Biochemist: How does a binder grip a patch where leucine, valine and methionine side chains lie among charged glutamates? That is the problem posed by this site on the hydrogenase maturation protease of Archaeoglobus veneficus.

The target is: MEKSLDDKTEQSGKMKKLVVGIGNAVLGDDSIGIRVAKELENEFEVKVTTPSALLEAIAGYDRVVIVDAISGAGEIGDVFEVELPENPRFTSSHSLGIIEMLSLGKVLYPEKMPKEVRIVAIEVGRMQIGEGLSEEVERALEKAVAFVREILS

The starting 64-residue minibinder is: EKKIKYILTIDGKEINVVAVDGKVYVKPNGNEPFYVEFDEELFKEFLKDRSDRIERLEVFIEDQ

Here is the predicted structure of the unmutated complex.
Amino acid sequence: MEKSLDDKTEQSGKMKKLVVGIGNAVLGDDSIGIRVAKELENEFEVKVTTPSALLEAIAGYDRVVIVDAISGAGEIGDVFEVELPENPRFTSSHSLGIIEMLSLGKVLYPEKMPKEVRIVAIEVGRMQIGEGLSEEVERALEKAVAFVREILS
Amino acid sequence: EKKIKYILTIDGKEINVVAVDGKVYVKPNGNEPFYVEFDEELFKEFLKDRSDRIERLEVFIEDQ
Repeated sequence: MEKSLDDKTEQSGKMKKLVVGIGNAVLGDDSIGIRVAKELENEFEVKVTTPSALLEAIAGYDRVVIVDAISGAGEIGDVFEVELPENPRFTSSHSLGIIEMLSLGKVLYPEKMPKEVRIVAIEVGRMQIGEGLSEEVERALEKAVAFVREILS
Repeated sequence: EKKIKYILTIDGKEINVVAVDGKVYVKPNGNEPFYVEFDEELFKEFLKDRSDRIERLEVFIEDQ
């Protein structure tokens, strides 16, 4: 008799996980955040949203990873986690509008905001009009996907 | 300098907004010791997306 135990049962916890790609899919936006979310849609629940609509997208989830593009924070293709500042005011040369929105959400809707929100940023440099993702950014896609999987595992 | 103050209610929650020098500062509940600073365009978009949930809007201009 080989193994008979059914260890396929996940913990039936109420941990609702979400991957959010930041971008505007209505405008045909191929931002790296949207691309990362699409790569993960068979593994996790995913949403695409803009910063202004972020709070409704994440309300009611427990663990959320937000994936967004950033410019001027590092080398093109870098993938890193952005920490929320101690002061809500963000002072980097290229702020992320989602930080302001998350701060407001914690005040207006504390009971609906996720217990854990983490931000994965991908450095894309300055985008030119009509230019797609560079080869460095395309390679960063795989790194970002792996990072998000690790966070949510 | 010149300040414009807004008092609005969204989803039953009153917030105070101060607009000065192209920045918007949001103070929930009026008595909290901090502000959430917003880019003006992002805050306008936030309000526009929720216009059907805004119950009251009062505007005050503060003299210098």

Structural biologist: It has to cover the nonpolar surface without stranding polar groups away from water. Every structure and outcome here is computed, not measured. We compare each variant with the template, the best binder so far.

Biochemist: Could p.Pro28Leu, p.Phe38Leu and p.Asp49Val together tighten the binder's hold?

Structural biologist: No, the predicted hold is looser. In the template, Pro28 rests on the target's Val107, Phe38 on its Glu100, Met101 and Leu104, and Asp49 hydrogen-bonds to its Ser52. Valine's side chain cannot make that bond, but the variant has no reliable pose, so the cause stays open.

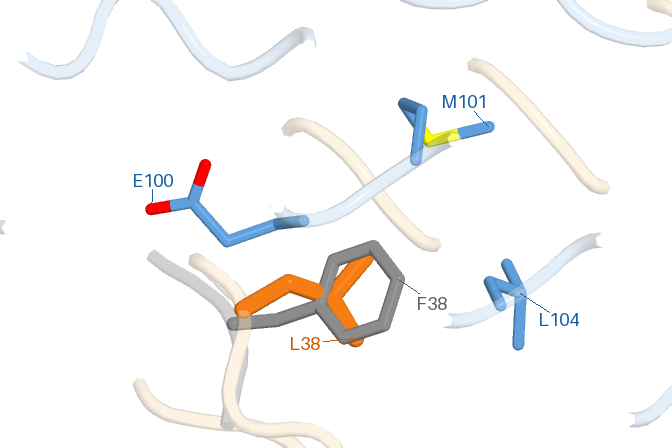
The p.Phe38Leu site beside target Glu100, Met101 and Leu104, with the old side chain gray, the new one orange and target residues blue. Only one of the repeated predictions is pictured each time, with dashes for its possible hydrogen bonds; only those that persist from model to model count as bonds in the text.

Biochemist: Would ordering p.Lys23Arg give me a better binder?

Structural biologist: No, a predicted equivalent. Neither positive side chain on strand 3 steadily touches the target. Binder Phe34 loses contact with target Val107, at no evident cost.

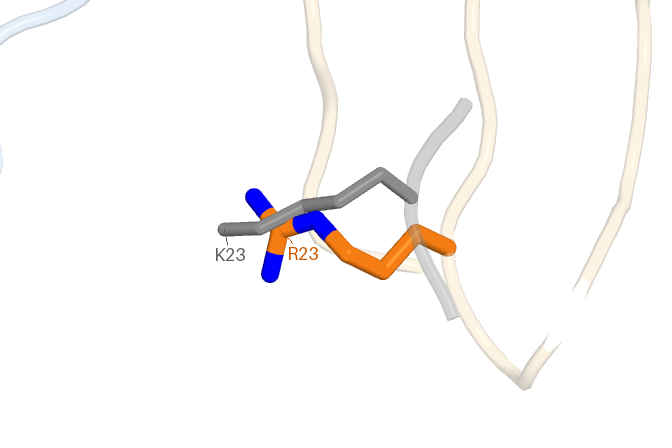
The p.Lys23Arg site, with no target residue near enough to draw.

Biochemist: How do p.Lys13Pro, p.Phe34Leu and p.Glu37Lys affect the bound state?

Structural biologist: It is greatly destabilised in the prediction, with no trustworthy pose. Binder Lys13 loses its known footing, a hydrogen bond to the backbone of target Leu108. Phe34 ordinarily covers target Pro88 and Val107, while Glu37 only grazes the surface. Proline may also distort strand 2, but the effects are inseparable.

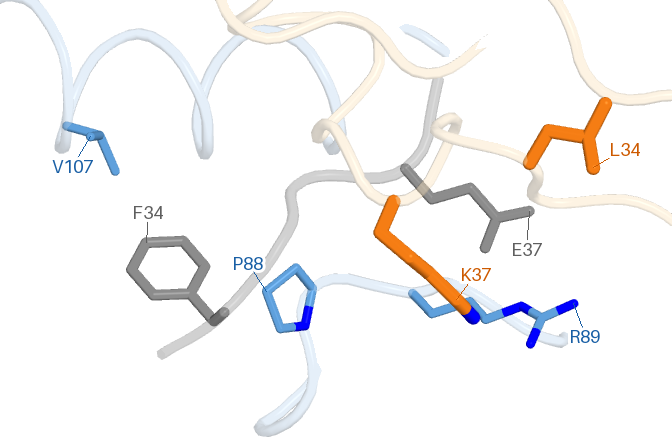
p.Glu37Lys and p.Phe34Leu laid onto the template's pose, near target Pro88, Arg89 and Val107.

Biochemist: Should p.Phe38Tyr be avoided?

Structural biologist: Yes, predicted binding drops sharply, and no dependable pose emerges. The template's ring on strand 4 lies against target Glu100, Met101 and Leu104. I infer that an added hydroxyl crowds this spot or is buried without a partner.

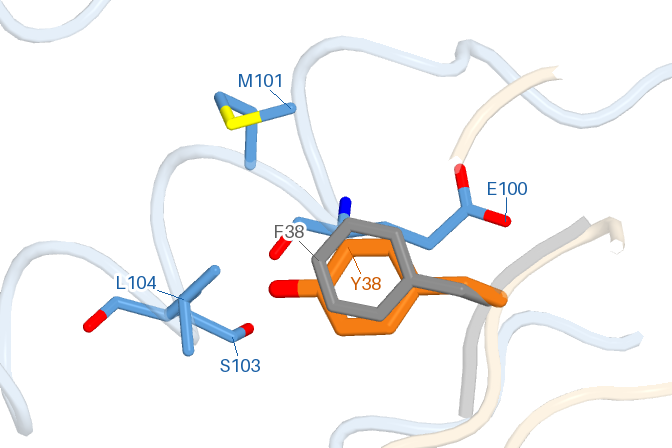
p.Phe38Tyr laid onto the template's pose, beside target Glu100, Met101, Ser103 and Leu104.

Biochemist: Where does a variant with p.Ile10Ala, p.Pro28Ile and p.Asp39Ser stand?

Structural biologist: Far behind the template in predicted binding, and its placement is uncertain. Of the original residues, Pro28 leans on target Val107, Ile10 brushes target Tyr109, and Asp39 has no lasting contact. Trimming Ile10 might weaken the binder's own fold, though nothing isolates that.

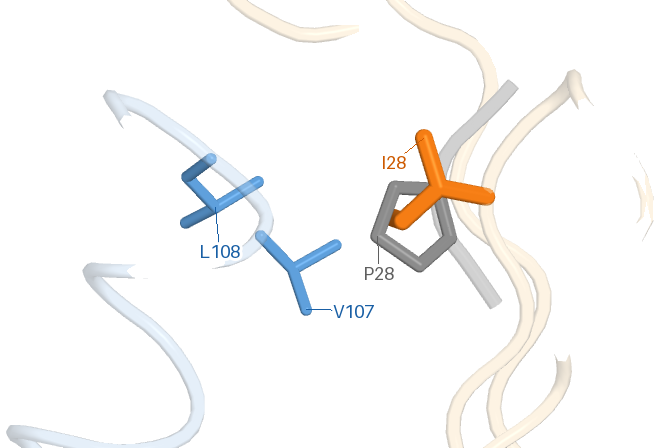
The p.Pro28Ile site beside target Val107 and Leu108.

Biochemist: Stronger or weaker with p.Lys13Met?

Structural biologist: Weaker, by prediction, without a convincing pose. Lys13 both lies against target Leu108 and hydrogen-bonds to its backbone. Methionine offers similar length but no amine, so that polar link probably matters.

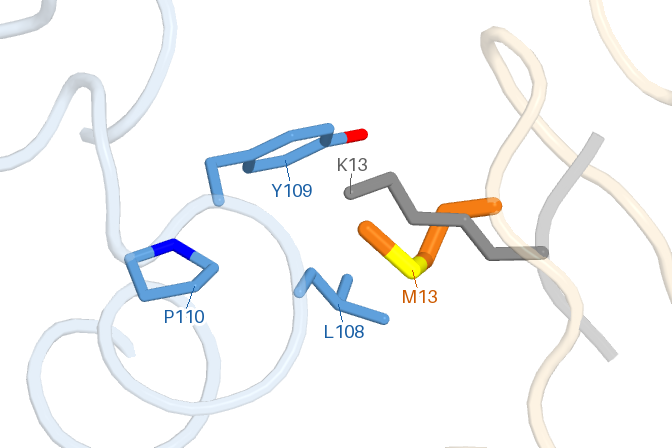
The p.Lys13Met site near target Leu108, Tyr109 and Pro110.

Biochemist: Could p.Phe38Leu alone tighten the hold?

Structural biologist: Yes, the predicted hold is much tighter, and this becomes the template. Leucine keeps target Glu100 and Leu104 but gives up Met101. Meanwhile binder Val26 reaches target Leu104, and binder Val36 gains Leu104 and Val107. Removing the ring seemingly lets the sheet settle closer to the target helix. The earlier variant containing this substitution concealed its benefit.

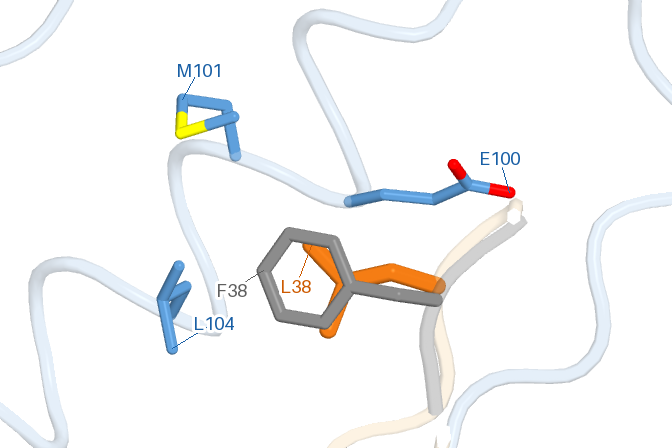
p.Phe38Leu on its own, beside target Glu100, Met101 and Leu104.

Biochemist: Would adding p.Asp11Met, p.Glu37Gln and p.Leu42Ile give me a better binder?

Structural biologist: No, a far worse one is predicted, with no credible pose. The template's Asp11 hydrogen-bonds to target Tyr109, and Leu42 nestles against target Pro51, Ser52, Gly97 and Met101; Glu37 makes only glancing contact. Losing the carboxylate at 11 or moving the branch point at 42 could each hurt.

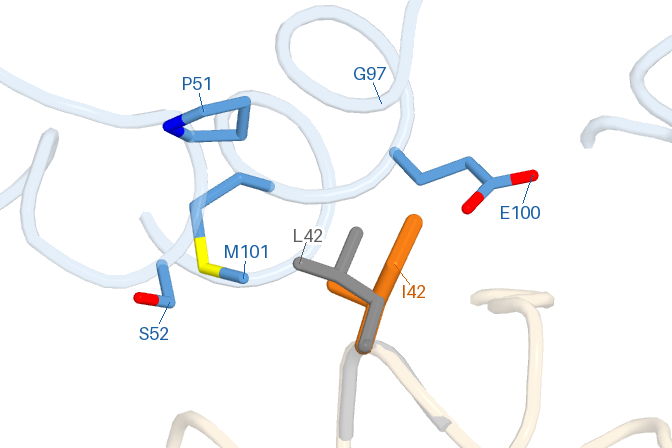
p.Leu42Ile laid onto the template's pose, among target Pro51, Ser52, Gly97, Glu100 and Met101.

Biochemist: What does p.Leu38Val do to the bound state?

Structural biologist: The modelled complex is destabilised. Valine still meets target Glu100 but no longer Leu104, and binder Val36 loses target Val107. A new salt bridge from binder Lys23 to target Glu100 does not compensate. Valine appears too short where the rings appear too bulky.

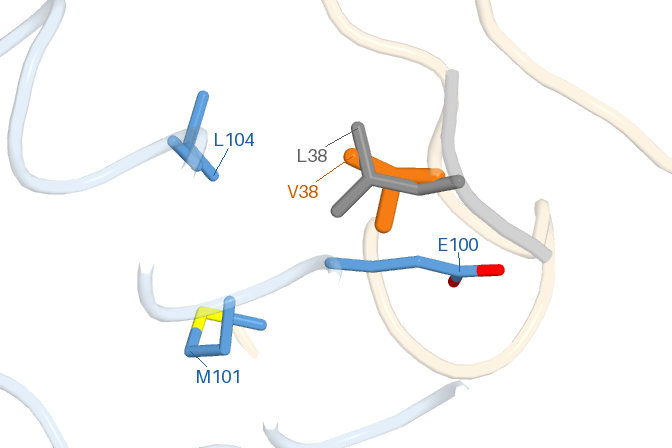
The p.Leu38Val site beside target Glu100, Met101 and Leu104.

Biochemist: Should I avoid combining p.Asp11Tyr, p.Glu45Asn and p.Arg50Leu?

Structural biologist: Yes, predicted binding falls steeply, and the pose is unresolved. Binder Arg50 normally forms a salt bridge with target Glu56 and a hydrogen bond to the Ser52 backbone; leucine's side chain can do neither. Asp11, the partner of target Tyr109, goes too, as does the peripheral Glu45, so blame is uncertain.

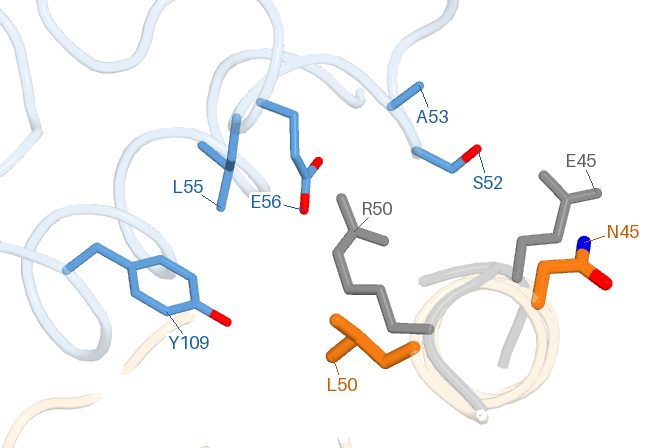
p.Arg50Leu and p.Glu45Asn laid onto the template's pose, near target Ser52, Ala53, Leu55, Glu56 and Tyr109.

Biochemist: Where do p.Lys23Asp, p.Tyr35Phe and p.Asp49Trp leave us?

Structural biologist: Far behind the template, as predicted binding goes, with no settled pose. Lys23 and Tyr35 have little or no target contact, whereas Asp49 hydrogen-bonds to target Ser52. A bulky indole there is a plausible but unproven culprit.

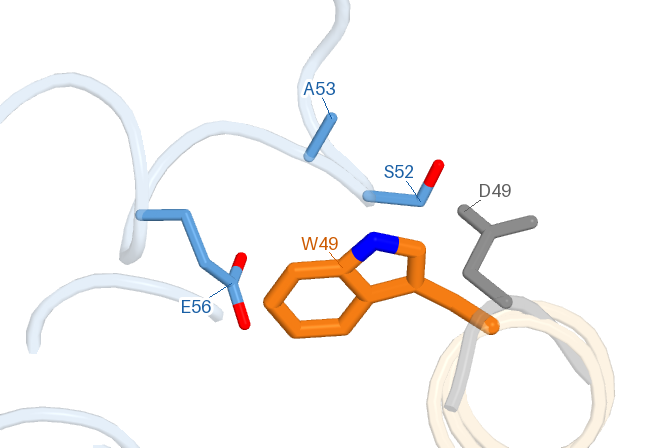
p.Asp49Trp laid onto the template's pose, near target Ser52, Ala53 and Glu56.

Biochemist: Stronger or weaker with p.Val36Ala?

Structural biologist: Neither; predicted binding is about equal. Alanine on strand 4 keeps target Ser103 and Leu104 but loses Val107, and binder Leu38 slips off Leu104. New contacts may offset this: binder Phe34 meets target Lys106, and binder Arg53 hydrogen-bonds to target Tyr109. We keep valine.

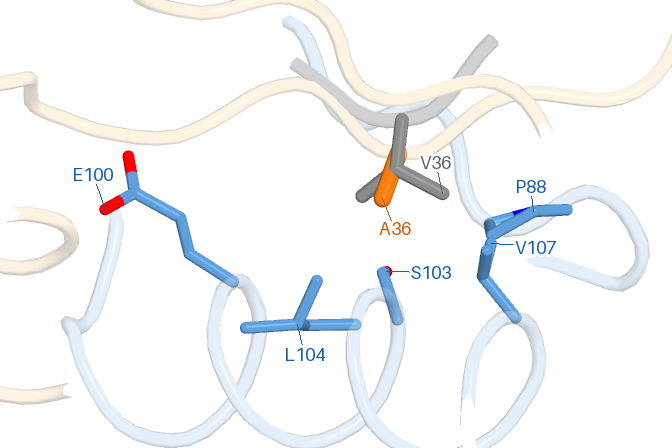
The p.Val36Ala site among target Pro88, Glu100, Ser103, Leu104 and Val107.

Biochemist: Could p.Pro28Leu, p.Tyr35Gln and p.Gln64Asn tighten the hold?

Structural biologist: Yes, the predicted hold is tighter, and all three enter the template. Leu28 sits on target Val107 as proline does, Gln35 skims target Pro88 and Arg89 as tyrosine does, and residue 64 stays clear. Binder Leu38 even loses target Leu104, so the contacts don't explain the gain, and no single substitution can claim it.

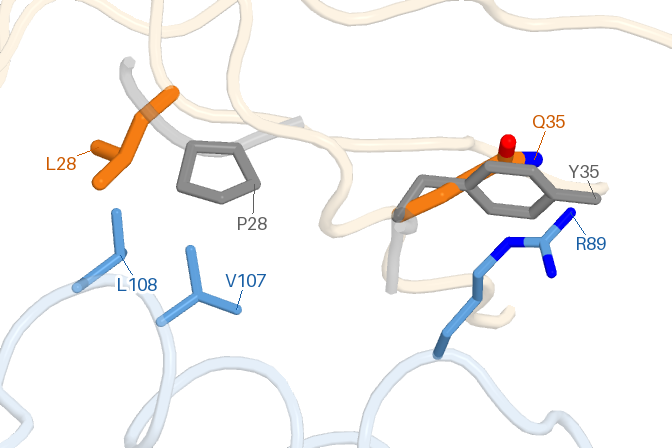
p.Tyr35Gln and p.Pro28Leu near target Arg89, Val107 and Leu108.

Biochemist: Would ordering p.Asp63Asn give me a better binder?

Structural biologist: No, an equivalent one is expected. It removes a charge from the binder's tail, where neither residue engages the target steadily.

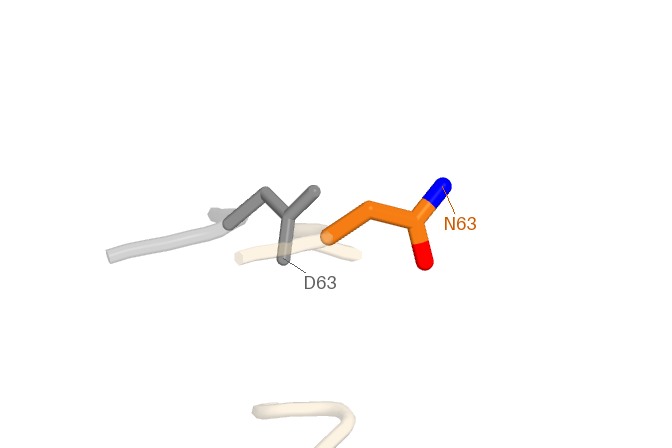
The p.Asp63Asn site, with no target residue in drawing range.

Biochemist: How do p.Glu37Leu, p.Leu38Lys and p.Phe46Arg affect the bound state?

Structural biologist: It is severely destabilised in the prediction, with no reliable pose. In this template Glu37 hydrogen-bonds to target Thr91, Leu38 contacts target Glu100, and Phe46 covers target Met101, Leu104 and Leu108. Forfeiting that bond and putting two charges near nonpolar surface could all contribute.

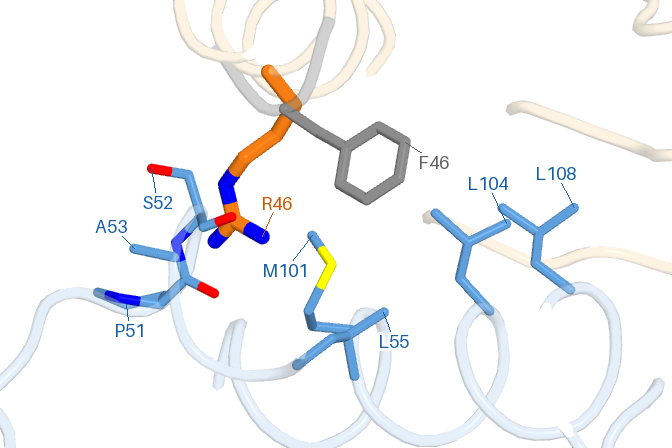
p.Phe46Arg laid onto the template's pose, among target Pro51, Ser52, Ala53, Leu55, Met101, Leu104 and Leu108.

Biochemist: Should p.Glu62Val be avoided?

Structural biologist: Not necessarily; it is predicted to be neutral. Neither residue on strand 5 keeps contact with the target, and the template stands.

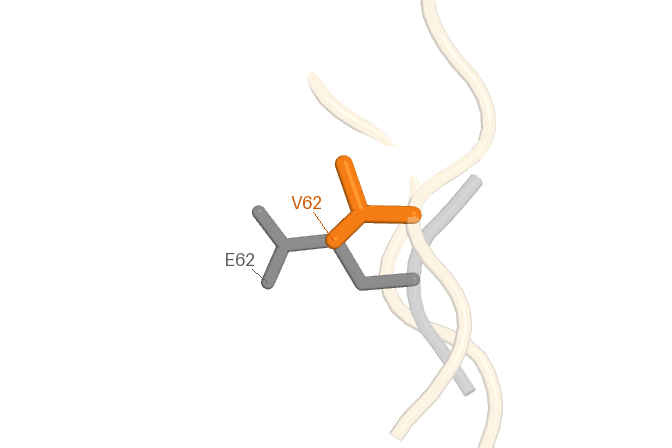
The p.Glu62Val site, with no target residue close enough to show.

Biochemist: Which design is best overall?

Structural biologist: The one carrying p.Pro28Leu, p.Tyr35Gln, p.Phe38Leu and p.Gln64Asn. Its predicted binding far exceeds the starting design's, and its interface is modelled with confidence.

Its sequence is: EKKIKYILTIDGKEINVVAVDGKVYVKLNGNEPFQVELDEELFKEFLKDRSDRIERLEVFIEDN

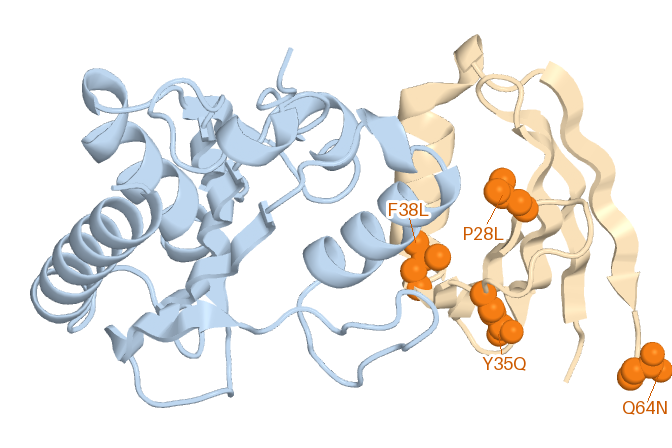
The final complex, with the target pale blue, the binder pale orange and side chains that differ from the start as orange spheres.

Biochemist: So what does this target want from a binder?

Structural biologist: The predictions favor a closely fitted nonpolar centre. Binder Val26, Leu28, Val36, Leu42, Phe43 and Phe46 together cover target Met101, Leu104, Val107 and Leu108, with alanine tolerated at 36. The clearest preference is at binder position 38, against target Glu100: medium-sized leucine, rather than an aromatic ring or the shorter valine.

Around that centre, they favor keeping polar partners: binder Lys13 for the target's Leu108 backbone, Asp11 for its Tyr109, Glu37 for its Thr91, Asp49 and Arg50 for its Ser52, and Arg50 and Arg53 for its Glu56. Of these, only Lys13 is tested alone. The predictions argue against replacing those partners with nonpolar groups or bringing charges into the centre, though that evidence comes mostly from combined substitutions.